The binder covered a patch on a thioredoxin family protein from Prevotellaceae where hydrophobic side chains lay beside exposed backbone groups, offering both nonpolar packing and hydrogen bonds. All structures and binding effects described here were computed, not measured.

Target sequence: MKIRHALALAAVTLALTSACQQGKTKSQSTTGTTQADTAQRAANNEQELRISFTMPDINGNDVSVTDEFAKHKITVVDFWASWCGPCRQEMPNLVKTYNDYKDKGLGIIGVSLDEHKEQWADAVSTMNMTWTQLSDLQGWNNSAAKMYGIQAIPFTIIVDNTGKVIAAGLRGDDLTTFIASRLGHSGTADTQR

Starting minibinder, 86 residues: SLREEVREEQVRGFKEIERKGLSKEELFEEFLKFMEEIGRKYGVSEEQIRILREQLEKAFRELPSGIGNLKFIFKNYFLQVVEENQ

Co-folded model of the target and the binder:
Amino acid sequence: MKIRHALALAAVTLALTSACQQGKTKSQSTTGTTQADTAQRAANNEQELRISFTMPDINGNDVSVTDEFAKHKITVVDFWASWCGPCRQEMPNLVKTYNDYKDKGLGIIGVSLDEHKEQWADAVSTMNMTWTQLSDLQGWNNSAAKMYGIQAIPFTIIVDNTGKVIAAGLRGDDLTTFIASRLGHSGTADTQR
Amino acid sequence: SLREEVREEQVRGFKEIERKGLSKEELFEEFLKFMEEIGRKYGVSEEQIRILREQLEKAFRELPSGIGNLKFIFKNYFLQVVEENQ
């Protein structure tokens, strides 16, 4: 049998799933020195989906999202479009959340499924979306949307500074609450959120 | 392409499962069964399928409550893992 499909090898990297990992991770201090230890650690933390792509910004300059992620503690990757009513309805909350947390380590990257630059740029300006905005102007054929299987918008992916996915599909107050739990800890009572 | 074929099959199957109006836990179980079917169709061993199920169950428990897009998890987790095993 010739394996010609993307799913053929998925089980190999998950071969060492361990029920003993319950999301308790020491920082990145593990120094797995053996093959078995390295494979067990990888299996125990196998929730590592990572986001990486390059796409032009509103001025036409290519932007590596990985370089942007590294500038922040967490980044929201927001798939939207100017023609999307529900996206526009949620945007005031995202703008407020950005303004509240941008100085506490929050980044946002917009990925627009617009096909026309003028409509995209007008929406960005009108809705005060002052963060990095990316698009290839390909609508639903947007390369990042295809790569990550985004088939409905609005859709958000939250990543850490390395591009590791730490949340997906949050919107409205759930999105803001998650961001606050990760960044609003500046007091001594960080366990309350 | 092969990636596009698999993605299209995933999309059709997930849409069909979603129309059932299942609870979150039931929906997750149906997605797992569907992925096992795809795995068998494309020659993934039963041992690999079982290990993948365990990992997806772990991922389902560990993502923050009310935030998981099950389709996102299933589609991208498989593809990223397969690409890493090139």
């Amino acid at each position: 049998m010739k394996i010609r499909h993307a799913l053929a090898l998925a089980a190999v990297t998950l071969a060492l799933t361990s029920a003993c990992q319950q999301g308790k991770t020491k920082s990145q201090s593990t120094t797995g020195t053996t093959q078995a230890d390295t494979a067990q650690r990888a299996a125990n933390n196998e929730q590592e989906l990572r986001i990486s792509f390059t796409m032009p910004d509103i001025n036409g300059n290519d932007v590596s999202v990985t370089d942007e992620f590294a500038k922040h503690k967490i980044t929201v990757v927001d798939f939207w479009a100017s023609w999307c009513g529900p996206c526009r309805q949620e945007m005031p909350n995202l703008v407020k959340t950005y303004n509240d947390y941008k100085d506490k380590g929050l980044g946002i990257i917009g990925v627009s499924l617009d096909e026309h630059k003028e409509q995209w740029a007008d929406a960005v300006s009108t809705m005060n979306m002052t963060w990095t905005q990316l698009s290839d102007l390909q609508g639903w054929n947007n390369s990042a949307a295809k790569m990550y299987g985004i088939q409905a918008i609005p859709f958000t992916i939250i990543v850490d500074n390395t591009g590791k996915v730490i949340a997906a599909g949050l919107r409205g107050d759930d999105l803001t609450t998650f961001i606050a739990s990760r960044l609003g800890h500046s007091g001594t009572a960080d366990t309350q959120r | 392409s092969l990636r596009e074929e698999v993605r299209e099959e995933q999309v059709r199957g997930f849409k069909e499962i979603e129309r059932k109006g299942l609870s979150k836990e039931e929906l997750f179980e149906e997605f797992l069964k569907f992925m096992e079917e795809i795995g068998r169709k494309y020659g993934v061993s039963e041992e690999q399928i079982r290990i993948l199920r365990e990992q997806l169950e772990k991922a389902f428990r560990e993502l923050p409550s009310g935030i998981g897009n099950l389709k996102f998890i299933f589609k991208n987790y498989f593809l990223q893992v397969v690409e890493e095993n090139q």

At the start, the binder's helix 4 set F72 among target L49, Y148, I150, F155, I157, V165 and A168. Around it, binder K75, N76, Y77 and Q80 hydrogen-bonded to the target's backbone, as did R3 and R7 from helix 1. Each new design was made from, and compared with, the best design so far.

## Design 1: K75→I

Binder K75, in helix 4, hydrogen-bonded to target Q151 and the backbone of G149. Isoleucine was predicted to be neutral, and the starting design was kept. I75 only grazed those residues, and in the shifted pose binder R7 lost its bond to target M147. These hydrogen bonds apparently added little, perhaps because water competes well for exposed polar groups.

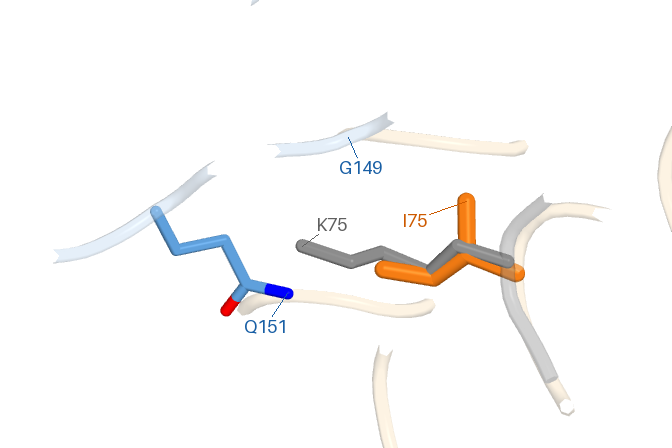
K75→I beside target G149 and Q151, with the old side chain gray, the new one orange and target residues blue. In every panel, a dashed line is a polar contact in that particular model; the text counts only contacts that most of the models share.

## Design 2: Q55→L/N76→Q

Binder Q55, in helix 3, rested against target E46. Binder N76, in helix 4, contacted target L49 and Y148 and hydrogen-bonded to the Y148 backbone. Predicted affinity was lower with the pair, and no reliable binding pose emerged. Glutamine's extra methylene may have misplaced the amide, though either substitution could have been responsible.

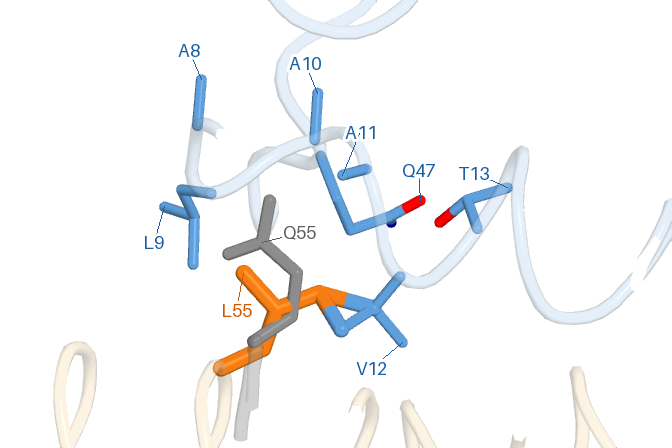
Q55→L with target A8 to T13 and Q47.

## Design 3: E5→Y/Q86→I

Neither binder E5, in helix 1, nor Q86, at the C terminus, had a stable target contact. Replacing them was predicted to be deleterious. The binder could not be placed with confidence, a result the contacts did not explain.

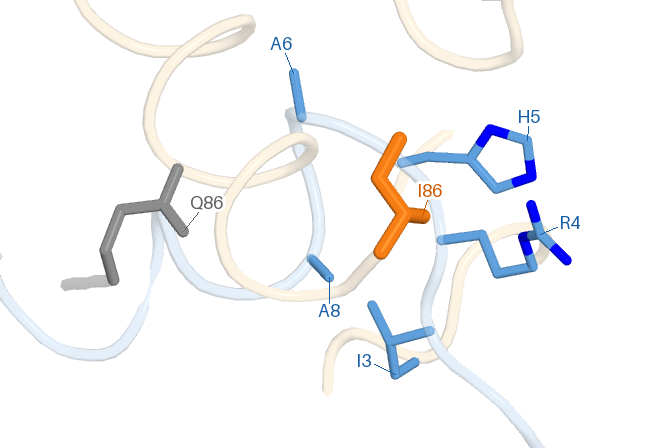
Q86→I, overlaid on the earlier pose, near target I3, R4, H5, A6 and A8.

## Design 4: Q80→E

Binder Q80, in helix 4, hydrogen-bonded to the backbone of target E48. With glutamate the modelled interface deteriorated, and the pose became uncertain. Glutamate has nearly glutamine's shape, but its carboxylate cannot donate a hydrogen bond and may also have been repelled by the acidic E48.

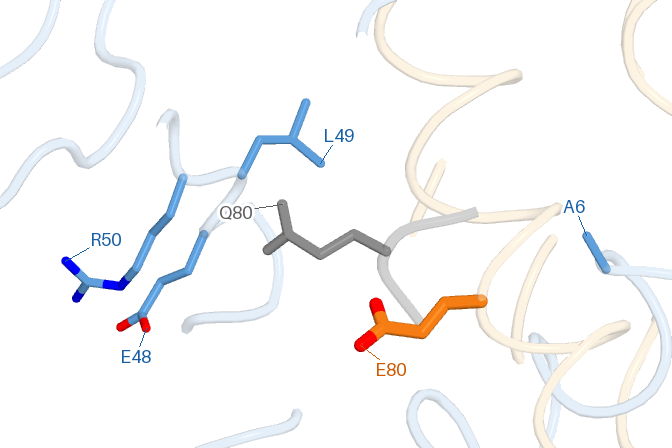
Q80→E, overlaid on the earlier pose, near target E48, L49 and R50.

## Design 5: L2→M/N76→Y

Binder L2, in helix 1, had no consistent partner, whereas N76 lay against target L49 and Y148. The combination was predicted to be damaging and gave no dependable pose. A bulky ring probably could not reproduce asparagine's bond to the target backbone, although an effect of methionine was not excluded.

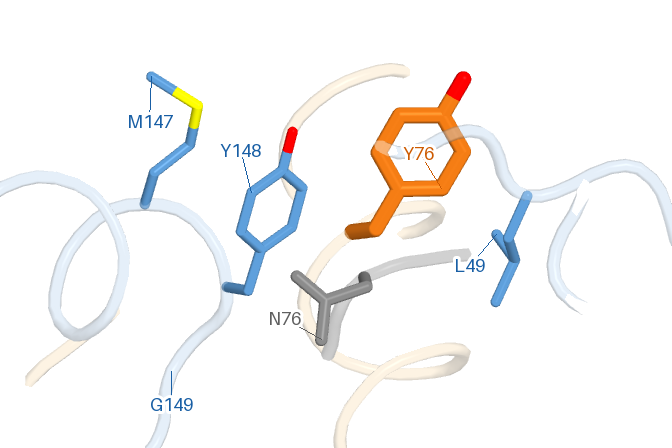
N76→Y, overlaid on the earlier pose, with target L49, M147, Y148 and G149.

## Design 6: N76→S

Here binder N76, with its bond to the target Y148 backbone, was changed alone. Predicted affinity was lower, and the binder's placement was unresolved. Serine can form hydrogen bonds, but it was probably too short to preserve both that bond and the surrounding packing.

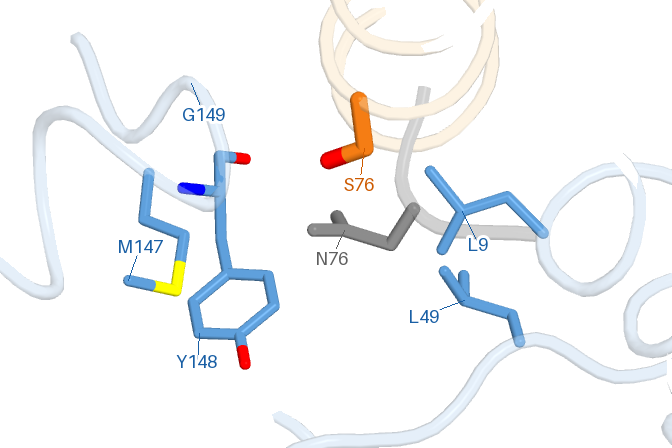
N76→S with target L49, M147, Y148 and G149.

## Design 7: L52→A/N85→H

Binder L52, in helix 3, and N85, in the terminal loop, made no lasting contact with the target. These substitutions were predicted to be deleterious, leaving no well-defined pose. Interface contacts offered no explanation, though trimming leucine might have loosened the binder's own fold.

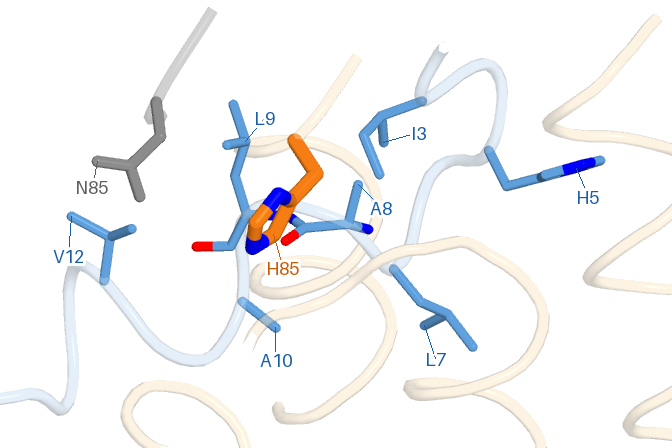
N85→H, overlaid on the earlier pose, near target H5, L7, A8 and L9.

## Design 8: R3→T/F72→W

Binder R3 hydrogen-bonded to the backbone of target M147, while F72 occupied the hydrophobic patch around target I150, F155 and I157. The modelled interface deteriorated, with no trustworthy arrangement of the chains. Tryptophan may have been too large for the patch, or threonine too short to reach M147; the design did not separate the two.

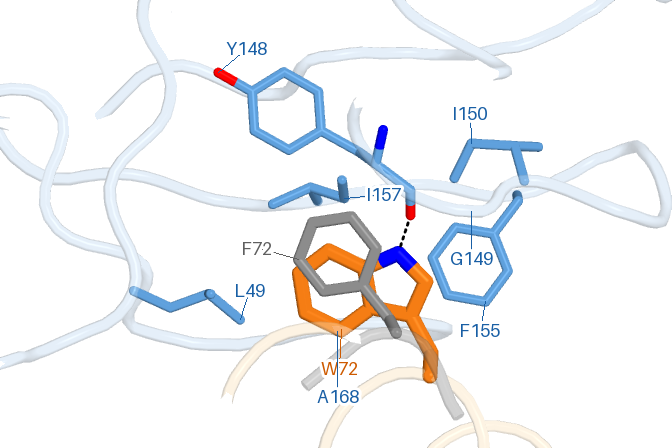
F72→W among target L49, Y148, I150, F155, I157 and A168.

## Design 9: N76→F

Phenylalanine replaced the binder amide that sat against target L49 and Y148. This was predicted to be damaging, and the pose was again unreliable. Since both serine and phenylalanine fared worse on their own, the site probably favored asparagine's particular combination of size and hydrogen bonding.

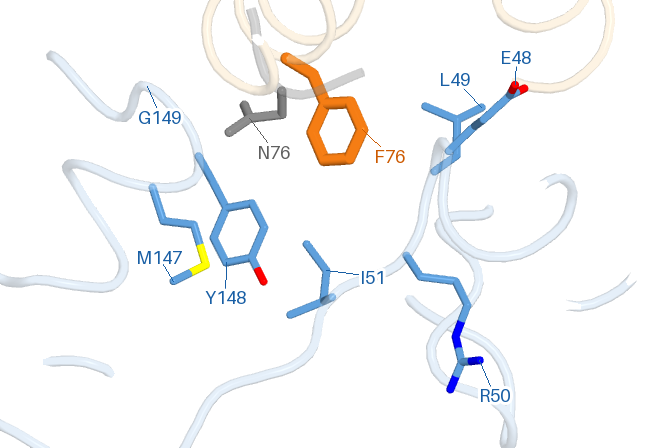
N76→F with target L49, I51, M147 and Y148.

## Design 10: I51→V

Binder I51, in helix 3, leaned on target A15. Valine, one carbon smaller, was predicted to be tolerated but brought no gain, so the starting sequence remained the best design so far. The pose shifted and V51 had no regular partner, suggesting that the A15 contact was dispensable.

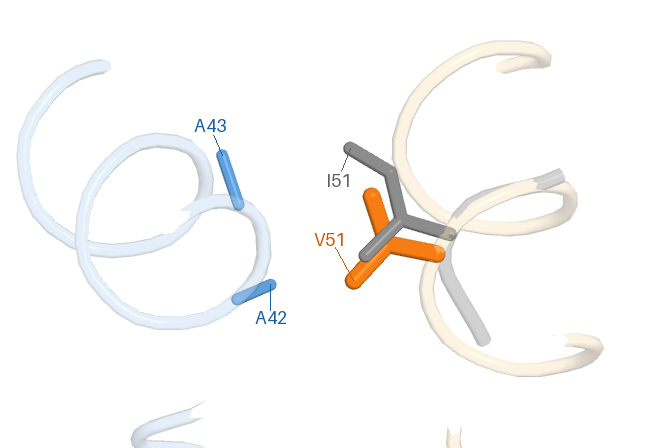
I51→V, with the earlier binder overlaid on the new pose, near target A42 and A43.

## Design 11: N69→G

Binder N69, in helix 4, only brushed target A168. With glycine, predicted affinity was much higher, and this became the best design so far. G69 itself made just glancing contact with target F155, A168 and G169. However, the pose shifted, and binder P64 gained a backbone-to-backbone hydrogen bond with A168, while binder Y77 lost its packing against target Q47. Removing the side chain probably let the neighboring binder loop settle against the target strand.

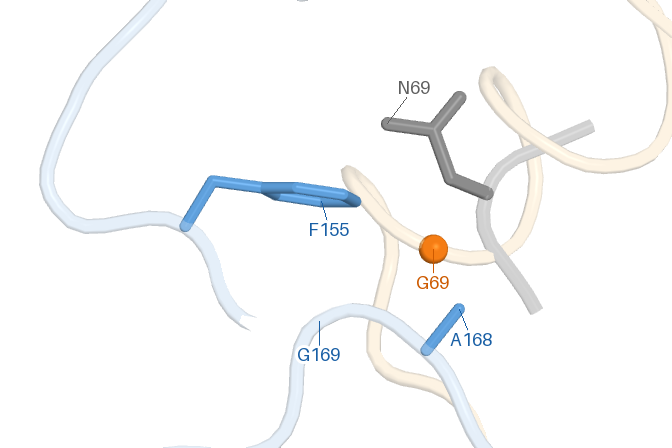
N69→G with target F155, A168 and G169.

## Design 12: N76→S/Y77→L

In the design carrying G69, binder N76 and Y77 both lay against target L49, and N76 still packed against and hydrogen-bonded to Y148. The modelled interface deteriorated sharply on replacing them. The binder moved, and S76 and L77 merely skimmed L49. Lost packing and the missing bond were likely causes, consistent with the earlier serine result, but leucine's share was unknown.

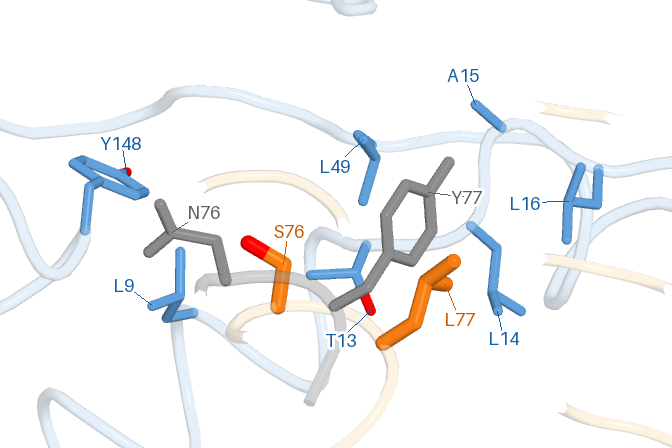
N76→S/Y77→L with target L49, Y148, L9 and T13 to L16.

## Design 13: L63→M/G69→S

Binder loop residue L63 nestled against target V165 and I166, while G69 lightly touched F155, A168 and G169. The pair was predicted to be strongly deleterious. In the altered pose M63 retained only V165, S69 grazed A168, and binder P64 lost its backbone bond to A168. Even a small side chain at 69 may have obstructed close approach, as asparagine seemed to, although methionine could have contributed.

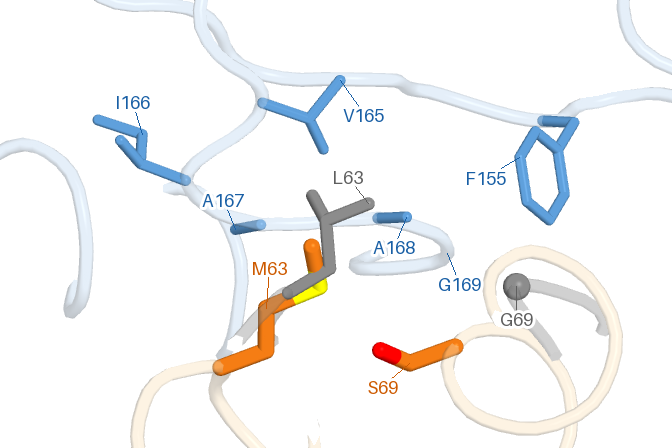
L63→M/G69→S with target F155 and V165 to G169.

## Design 14: P64→Q/K75→P

Binder P64 contacted target A167, L170 and F178 besides bonding to A168, and K75 hydrogen-bonded to target G149 and Q151. Predicted affinity was lower after these substitutions. The pose changed: Q64 made backbone bonds with I166 and A168 and still met L170 and F178, whereas P75 had no persistent contact. Because isoleucine had been tolerated at 75, distortion of helix 4 by proline seemed likelier than the lost lysine bonds as a cause. A more flexible loop at 64 was also possible.

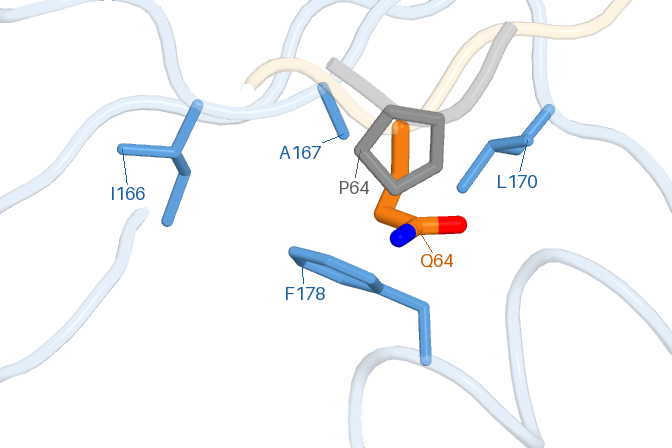
P64→Q with target I166, A167, L170 and F178.

## Design 15: R7→L/G66→N

Binder R7, in helix 1, hydrogen-bonded to the target M147 backbone and touched G149. Binder loop residue G66 had only faint contact with target A168, G169 and L170. The pair was predicted to be advantageous and was kept. In the shifted pose L7 had no stable contact, but N66 formed a backbone-to-backbone bond with A168, packed against G169 and hydrogen-bonded to its backbone. These contacts plausibly outweighed those lost with arginine, though neither substitution was tested alone.

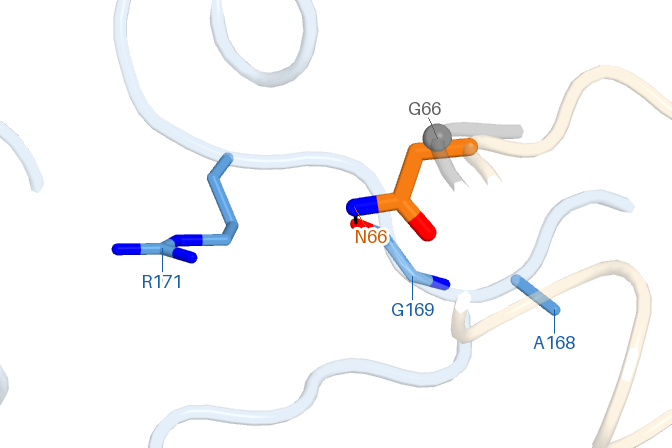
G66→N with target A168, G169 and R171.

## The resulting binder

The best design overall carried R7→L/G66→N/N69→G, with a confidently modelled interface and much higher predicted affinity than the start.

Final sequence: SLREEVLEEQVRGFKEIERKGLSKEELFEEFLKFMEEIGRKYGVSEEQIRILREQLEKAFRELPSNIGGLKFIFKNYFLQVVEENQ

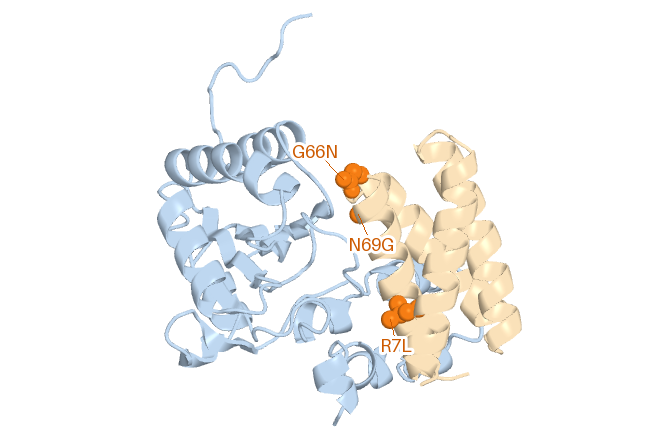
The final complex, with the target pale blue, the binder pale orange and the side chains changed by R7→L/G66→N/N69→G as orange spheres.

The predictions favored a binder that filled the hydrophobic patch with F72 and bonded to the target backbone around it. Asparagine suited binder position 76, against target L49 and Y148, and glutamine was preferred to glutamate at 80. Binder R3 and Y77 also bonded to the target backbone, although they, like F72, were never changed alone. The contacts of binder K75 and I51 appeared to matter less.

Along target I166 to G169, the predictions favored close approach: glycine at binder position 69, nonpolar packing from L63 and P64, and backbone pairing with A168 through P64 and N66. They argued against shorter or aromatic residues at 76, negative charge at 80 and a side chain at 69, and, less certainly, against tryptophan at 72, leucine at 77 and proline within helix 4.